Engineer: The site on this target, a DUF7709 domain-containing protein, is mostly helical, with hydrophobic side chains set among charged and polar ones. How does a nanobody cover the former while satisfying the latter? Here are the sequences, each numbered sequentially rather than by an antibody scheme.

Target: MTKVAGLDQLSVINQKVVGEGEVLPQVVLKDGSQVQTGTVATMLHNIELYNVGQRGQIEEELKIAIPTLVKVGLFDLFQVDEWINGTNAGRTFVGLHAKAYLQQKEQENN

Starting nanobody: QVQLVESGGGLVQPGGSLRLSCAASRSLSGISVVGWYRQAPGKERESVASHFRQIGDRYADSVKGRFTISRDNAKNTVYLQMNSLKPEDTAVYYCTTESLRDLESSWGQGTQVTVSS

This is the structural model for those sequences.
Amino acid sequence: MTKVAGLDQLSVINQKVVGEGEVLPQVVLKDGSQVQTGTVATMLHNIELYNVGQRGQIEEELKIAIPTLVKVGLFDLFQVDEWINGTNAGRTFVGLHAKAYLQQKEQENN
Amino acid sequence: QVQLVESGGGLVQPGGSLRLSCAASRSLSGISVVGWYRQAPGKERESVASHFRQIGDRYADSVKGRFTISRDNAKNTVYLQMNSLKPEDTAVYYCTTESLRDLESSWGQGTQVTVSS
């Protein structure tokens, strides 16, 4: 079983986008990876907060989500350079960290 | 963990310059992101400048054109050159390293920068 980094932190972080009493399960994907649901929705929420000037915790929450966002294939559909080269500051923040994450993983395989 | 030691902070008048240094206990060559954060009283910590390995440098809008991140590979040292300093730059400045694969980060203890008449 492959634990995706940030799993436990995301279980708390992602509660911000659902109502009280709602449960966001952790699921095991077909490749055996365990991921926290709600991570894309929470990223979208946090990008909005980033764009209106929030920093600190918002930056940390966005970075914590990167391994899971990569695992679920977000950046296979939307290439990281598309995020970096746009005009949305929060999207650029995510794209830069996602690109850095992918380059570190590539380096370890070489 | 990487041990980080900042130096170079102090009191400076508006319009002045400071150069912050961050000595690392080991090579920074494999580190995903190296950067500087700052925290002013009553505010959240915010990224000021970041060096993304093999991608480039990024700066907060409030410091673009005035601050420059750089490094000296021979000394395992990261610098932040701060020019045209303003009172709103007053903060504790932290050097950071981040490994995004395992979500590990290292932070220095911080160095105070005060911009005041």
């Amino acid at each position: 079983m492959t634990k995706v980094a940030g799993l436990d932190q995301l279980s708390v972080i992602n509660q911000k986008v659902v109502g009280e009493g709602e449960v966001l399960p952790q699921v095991v994907l077909k490749d055996g990876s365990q991921v926290q649901t709600g991570t894309v929705a929470t990223m979208l929420h946090n990008i909005e907060l980033y764009n209106v000037g929030q920093r600190g915790q918002i930056e940390e929450e966005l970075k914590i989500a990167i391994p899971t966002l990569v695992k679920v294939g977000l950046f296979d559909l939307f290439q990281v350079d598309e995020w970096i080269n746009g005009t949305n500051a929060g999207r650029t923040f995510v794209g830069l960290h996602a690109k850095a994450y992918l380059q570190q993983k590539e380096q370890e395989n070489n | 963990q990487v041990q980080l030691v900042e130096s170079g902070g102090g009191l400076v008048q508006p319009g002045g310059s400071l150069r912050l240094s961050c000595a690392a206990s080991r090579s920074l060559s494999g580190i995903s992101v190296v950067g500087w954060y700052r925290q002013a009283p009553g505010k959240e910590r915010e990224s000021v400048a970041s060096h993304f390995r093999q991608i480039g440098d990024r700066y907060a809008d409030s410091v673009k054109g005035r601050f420059t991140i750089s490094r000296d590979n021979a000394k395992n040292t990261v610098y932040l050159q701060m020019n045209s300093l303003k009172p709103e730059d007053t903060a504790v400045y932290y050097c950071t390293t981040e490994s995004l694969r395992d979500l590990e980060s290292s932070w220095g203890q911080g160095t105070q920068v005060t911009v005041s008449s």

Analyst: We can compare each variant with the reference, meaning the best design so far. All structures and effects here come from computational prediction, not measurement.

Engineer: What about Asp102→Arg, in the binder's CDR3?

Analyst: Asp102 has no steady contact with the target. The mutation is predicted to be advantageous, and this variant becomes the reference. Arg102 finds no steady partner either, and framework contacts with the target's Arg55 and Gly56 disappear, so the contacts do not explain the gain.

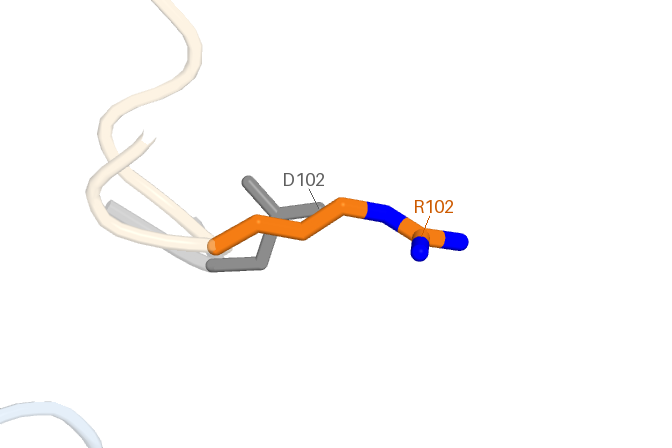
Asp102→Arg, with no target residue near enough to draw; close-ups show old side chains in gray, new ones in orange and target residues in blue. Dashes in these pictures mark polar contacts in a single prediction; a bond that most other predictions lack is treated as absent in the text.

Engineer: And Phe52→Tyr together with Arg101→Ile?

Analyst: Phe52, in CDR2, rests against the target's Leu96 and His97, while Arg101, in CDR3, lies along its Gln104, Lys105 and Glu108. The pair is predicted to be tolerated, and the reference stays. Tyr52 keeps the ring's contacts and adds a hydrogen bond to His97. Ile101 touches the target's Tyr101, Gln104 and Lys105. Both mutations may be neutral, or they may cancel.

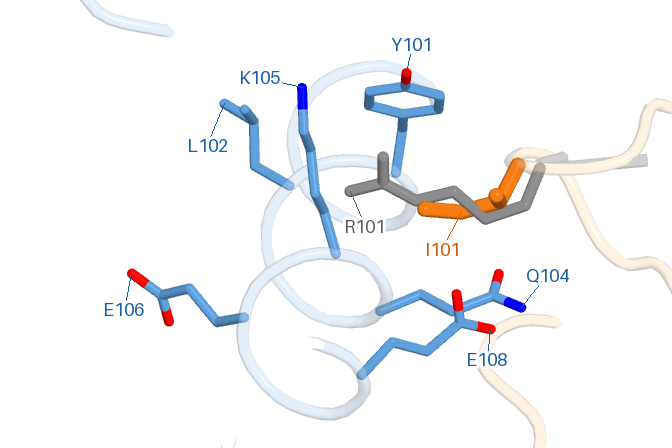
Arg101→Ile beside the target's Tyr101, Gln104, Lys105 and Glu108.

Engineer: How does Phe52→Ser with Ile55→Tyr fare?

Analyst: Phe52 covers the target's Leu96 and His97, and its CDR2 neighbor Ile55 meets the target's Lys99, Ala100 and Gln103. Predicted binding is much weaker, with no reliable placement of the nanobody. Serine may leave hydrophobic surface uncovered, or tyrosine may crowd the helix; the variant cannot separate these.

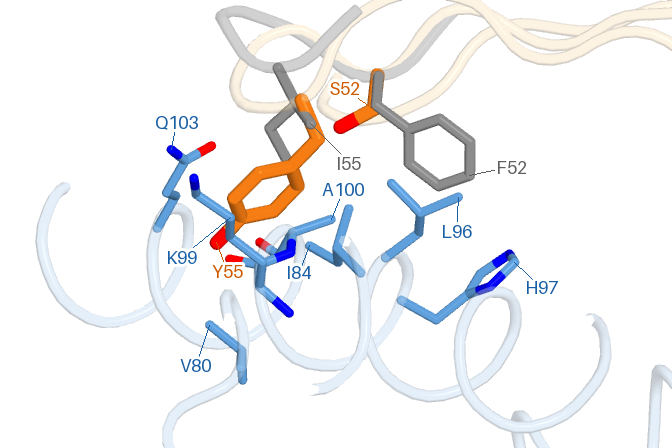
Phe52→Ser and Ile55→Tyr laid onto the reference's pose, near the target's Leu96, His97, Lys99, Ala100 and Gln103.

Engineer: What does Arg58→Asn do?

Analyst: Arg58, in CDR2, leans on the target's Leu96. The predicted effect is positive, and the mutation is carried forward. Asn58 keeps that contact, while framework residues Glu44, Glu46 and Ser47 engage the target's Gly56, Arg55 and Glu59, respectively. A short, neutral side chain may sit more easily beside leucine than a long, charged one, letting the framework settle.

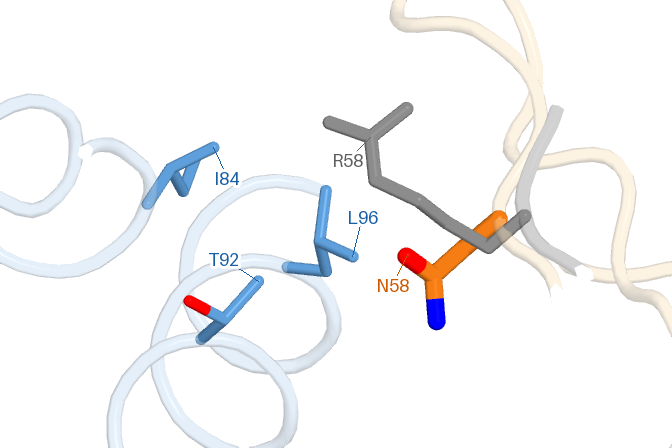
Arg58→Asn near the target's Ile84, Thr92 and Leu96.

Engineer: And Phe52→Val alone?

Analyst: Here only the ring against the target's Leu96 and His97 is replaced. This is predicted to be severely damaging, and no dependable binding arrangement emerges. Valine is hydrophobic but much smaller, which suggests that the position needs reach and bulk as well.

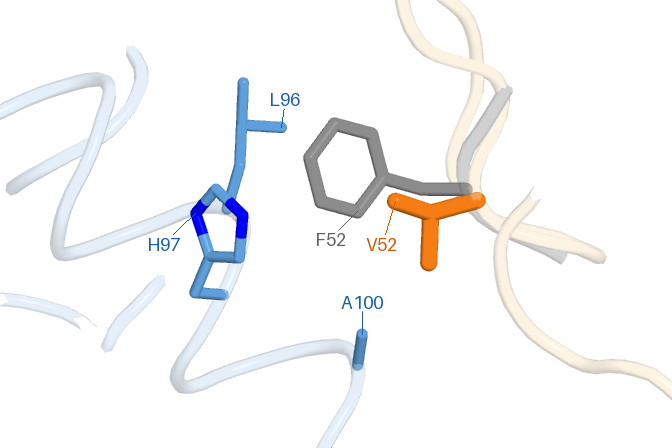
Phe52→Val laid onto the reference's pose, by the target's Leu96, His97 and Ala100.

Engineer: What happens with Phe52→Lys and Leu100→Val?

Analyst: Phe52 and CDR3's Leu100 both touch the target's His97, with Leu100 also reaching its Ala100 and Tyr101. The predicted effect is strongly negative, and the nanobody's position becomes uncertain. A charge replaces one hydrophobic contact while the other shortens, and either could be responsible.

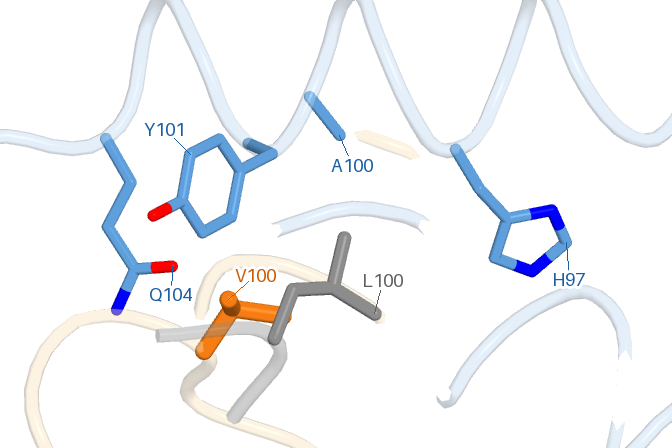
Leu100→Val laid onto the reference's pose, among the target's His97, Ala100, Tyr101 and Gln104.

Engineer: How about Asn58→Phe with Glu98→Ser?

Analyst: Asn58 touches the target's Leu96, and Glu98, in CDR3, forms a salt bridge with its Lys63. Predicted binding is far weaker, and the modelled complex is too uncertain for reading contacts. Serine cannot supply the countercharge for that lysine, and phenylalanine may fit poorly, but neither mutation is isolated.

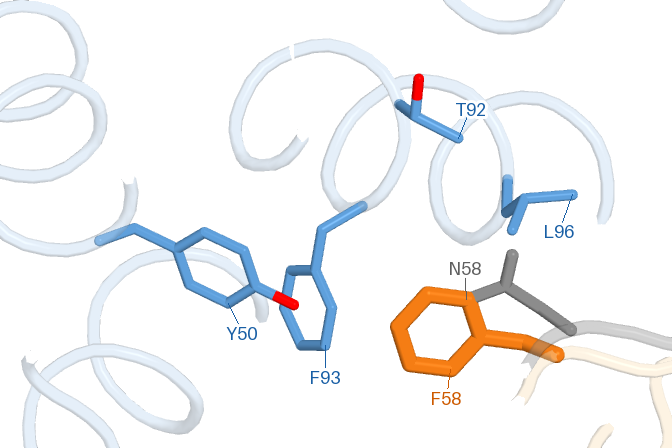
Asn58→Phe near the target's Tyr50, Thr92, Phe93 and Leu96.

Engineer: What comes of Leu100→Ile?

Analyst: Leu100 sits against the target's His97, Ala100 and Tyr101. Predicted binding is stronger with its isomer, giving a new reference. Ile100 keeps His97 and Tyr101 and reaches the target's Ile66. Since size and hydrophobicity hardly change, the different branching probably matches this surface better.

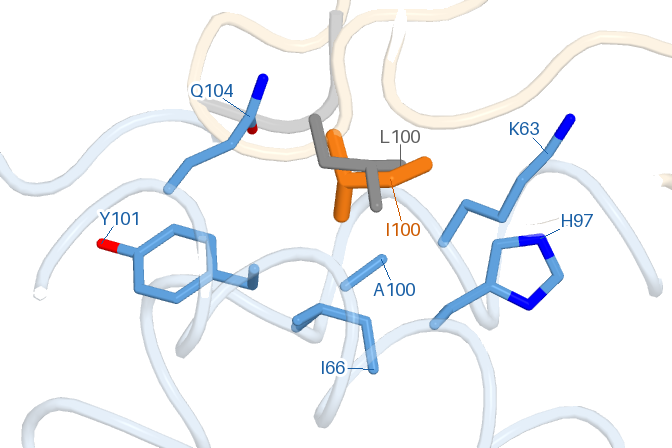
Leu100→Ile among the target's Lys63, Ile66, His97, Ala100 and Tyr101.

Engineer: And Ser32→Gly with Arg101→Lys?

Analyst: Ser32, in CDR1, contacts the target's Gln104. Arg101 spans the target's Tyr101, Gln104 and Lys105 and forms a salt bridge with Glu108. The pair is predicted to be damaging, so the reference holds. Gly32 only grazes Gln104, while Lys101 retains Tyr101 and the salt bridge but loses Gln104 and Lys105. Thinner packing around Gln104 may be the cost, though glycine could also loosen the loop.

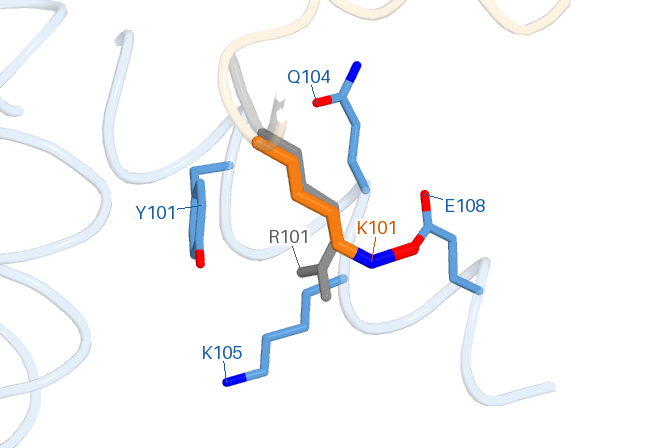
Arg101→Lys beside the target's Tyr101, Gln104, Lys105 and Glu108.

Engineer: What about Gly30→Arg with Ser99→Asn?

Analyst: Gly30, in CDR1, has no lasting target contact, and Ser99, in CDR3, just brushes the target's Gln104. Together the mutations have a positive predicted effect, and both enter the reference. Arg30 still has no regular partner and Asn99 is similarly marginal, so the contacts reveal neither the cause nor which mutation matters.

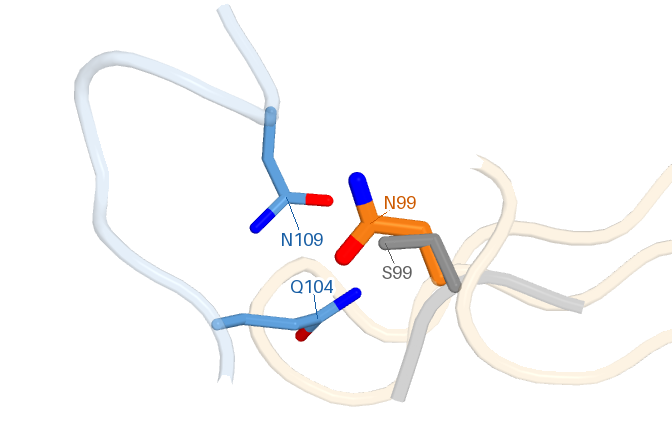
Ser99→Asn near the target's Gln104 and Asn109.

Engineer: How do Ile55→Asp and Asn99→Trp compare?

Analyst: Ile55 lies across the target's Lys99, Ala100 and Gln103, while Asn99 skims its Gln104. This combination is predicted to be highly damaging, leaving no trustworthy docked structure. Despite the nearby lysine, aspartate may be a poor substitute for nonpolar packing, or tryptophan may be too large for its place.

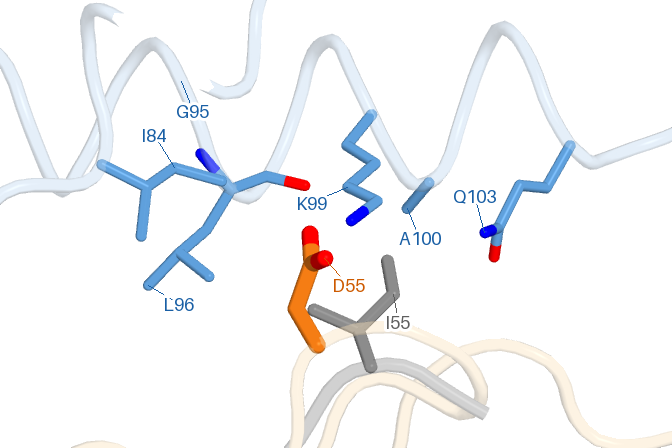
Ile55→Asp laid onto the reference's pose, near the target's Leu96, Lys99, Ala100 and Gln103.

Engineer: And Val33→Ile with Asp57→Thr?

Analyst: Val33, in CDR1, hardly reaches the target's Ala100, and Asp57, in CDR2, makes no steady contact. Predicted binding is stronger, and both mutations are kept. Ile33 now packs against Ala100, while Thr57 remains without a partner. Isoleucine's extra carbon plausibly closes a gap, though removing the aspartate's charge may contribute too.

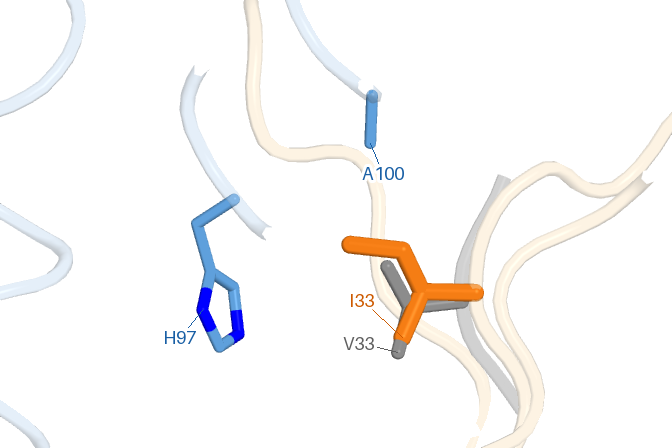
Val33→Ile beside the target's His97 and Ala100.

Engineer: What do Arg26→Leu and Arg53→Lys change?

Analyst: Arg26, in CDR1, grazes the target's Asn110, and Arg53, in CDR2, lightly touches its Gln103 and Gln107. Predicted binding is essentially unchanged, as is the reference. Leu26 has no steady contact, Lys53 keeps the light ones, and the binder's Arg101 regains a salt bridge with the target's Glu108. Both mutated positions seem peripheral.

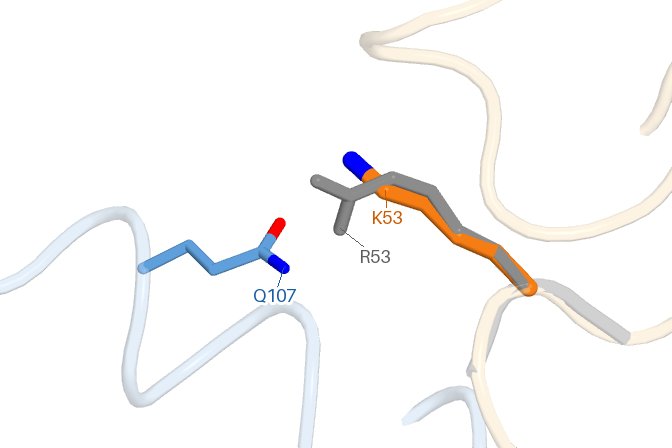
Arg53→Lys near the target's Gln107.

Engineer: And Phe52→Ile with Arg53→Gln?

Analyst: Phe52 rests on the target's Leu96 and His97, next to Arg53's faint contacts with Gln103 and Gln107. The predicted effect is negative, so neither mutation is adopted. Ile52 still meets both partners, and Gln53 brushes only Gln103. The binder's Tyr37 gains a hydrogen bond to the target's Glu60, but framework contacts with its Gly56, Gln57 and Glu59 vanish. Losing the flat ring may shift the nanobody, although Gln53 could share responsibility.

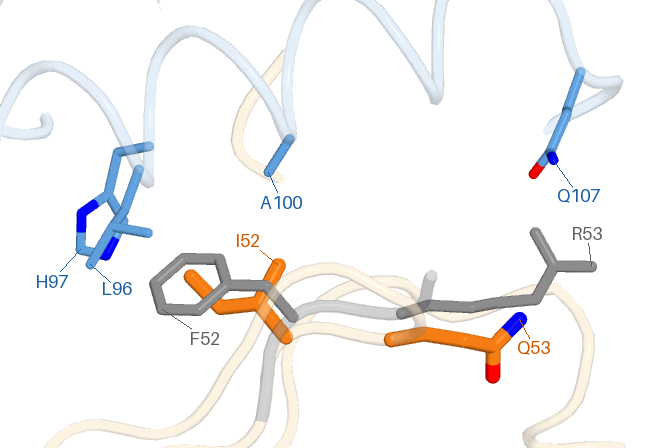
Phe52→Ile and Arg53→Gln near the target's Leu96, His97, Ala100 and Gln107.

Engineer: What does Ser32→Asn bring?

Analyst: In this reference, Ser32 makes only glancing contact with the target's Ala100 and Gln104. The mutation is predicted to be tolerated, without displacing the reference. Asn32 packs against Gln104 and forms hydrogen bonds to Gln107 and the backbone of Ala100, and the binder's Arg101 again pairs with the target's Glu108. Such polar bonds may simply replace bonds to water, yielding little net gain.

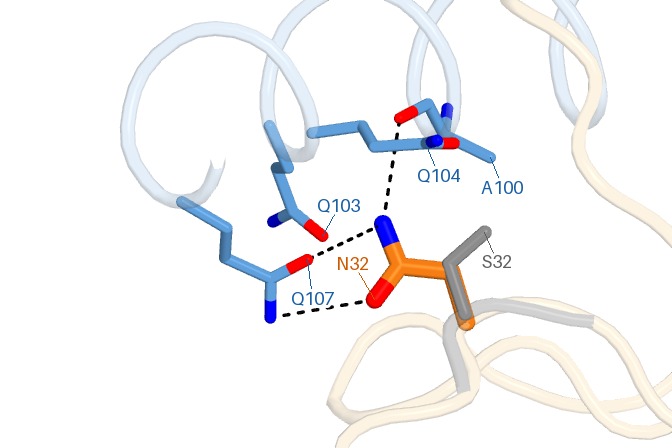
Ser32→Asn among the target's Ala100, Gln103, Gln104 and Gln107.

Engineer: How about Ile100→Phe?

Analyst: Ile100 now nestles among the target's Lys63, Ile66, His97, Ala100 and Tyr101. Predicted binding is much weaker. Phe100 keeps all but Ala100 and adds a backbone hydrogen bond to the target's Gln104. However, the binder's Leu103 loses the target's Ile64 and Pro67, and Arg101 loses its hydrogen bond to the target's Tyr101 backbone, while gaining the Glu108 salt bridge. The ring is probably too bulky and pushes CDR3 out of position.

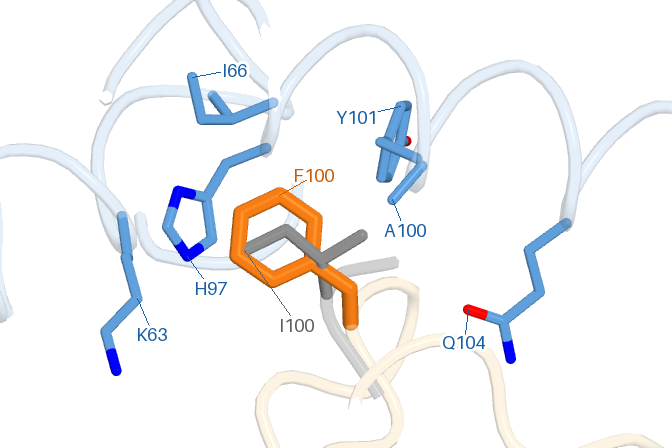
Ile100→Phe among the target's Lys63, Ile66, His97, Ala100, Tyr101 and Gln104.

Engineer: And Ile33→Arg?

Analyst: Ile33 packs against the target's Ala100. Arginine here is predicted to be very damaging. It touches the target's His97 but brings its positive charge close to Lys63, and the binder's Ile100 loses contact with Lys63 and Ile66. The binder's Arg101 rearranges its polar bonds, adding the Glu108 salt bridge, but repulsion and disturbed packing probably outweigh any benefit.

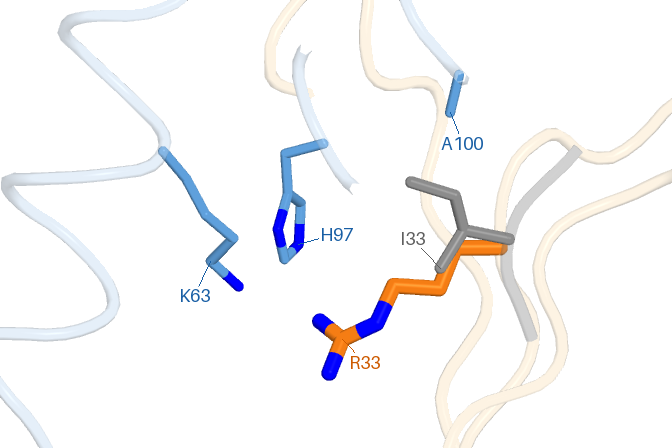
Ile33→Arg near the target's Lys63, His97 and Ala100.

Engineer: What about Ile31→Asn?

Analyst: Ile31, in CDR1, scarcely touches the target's Asn110. The predicted effect is strongly negative, with no convincing bound arrangement. So slight a contact cannot explain this. Ile31 may support the loop's own shape, which a polar replacement could upset.

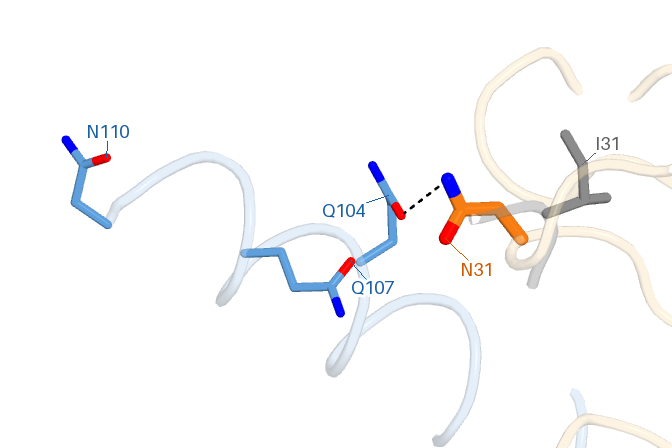
Ile31→Asn near the target's Gln104, Gln107 and Asn110.

Engineer: Which design comes out best overall?

Analyst: The one carrying Gly30→Arg, Val33→Ile, Asp57→Thr, Arg58→Asn, Ser99→Asn, Leu100→Ile and Asp102→Arg. Its predicted binding is far stronger than that of the starting nanobody, and its interface is modelled with confidence.

Final nanobody: QVQLVESGGGLVQPGGSLRLSCAASRSLSRISIVGWYRQAPGKERESVASHFRQIGTNYADSVKGRFTISRDNAKNTVYLQMNSLKPEDTAVYYCTTENIRRLESSWGQGTQVTVSS

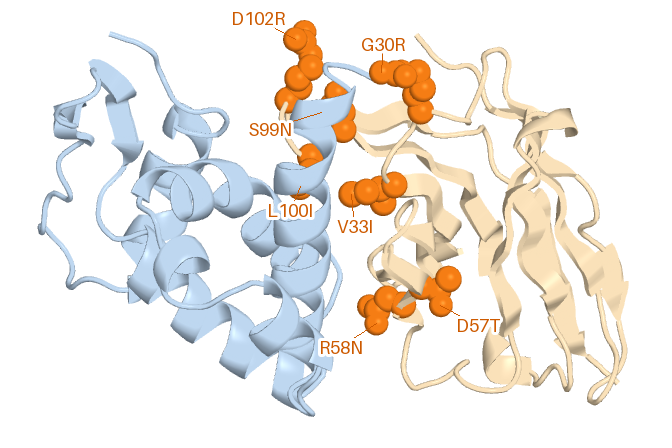
The whole final complex, with the target in pale blue, the binder in pale orange and side chains that differ from the start as orange spheres.

Engineer: So what does this target want from a binder?

Analyst: The predictions favor closely fitted hydrophobic side chains along the target helix running through Leu96, His97, Ala100 and Tyr101. On the binder, that means an aromatic ring at 52, isoleucine at 100, and aliphatic residues such as isoleucine at 33 and 55. Leu103 extends this packing to the target's Ala5, Ile64 and Pro67, and a compact, neutral asparagine is favored over arginine at 58.

Polar contacts surround that core. The binder's Glu98 and Tyr37 engage the target's Lys63, Asn99 hydrogen-bonds to its Gln104 in the final model, and Arg101 lies along its Tyr101, Gln104 and Lys105. Framework residues 44, 46 and 47 meet the target around Arg55 to Glu59. Arginine is also favored over aspartate at binder position 102, for reasons the contacts leave open.

The predictions argue against a small side chain at binder position 52, a bulky ring at 100, a positive charge at 33 and replacing Ile31 with a polar residue such as asparagine. They also give little reason to chase extra hydrogen bonds or the salt bridge to the target's Glu108, which appear in variants with no predicted gain.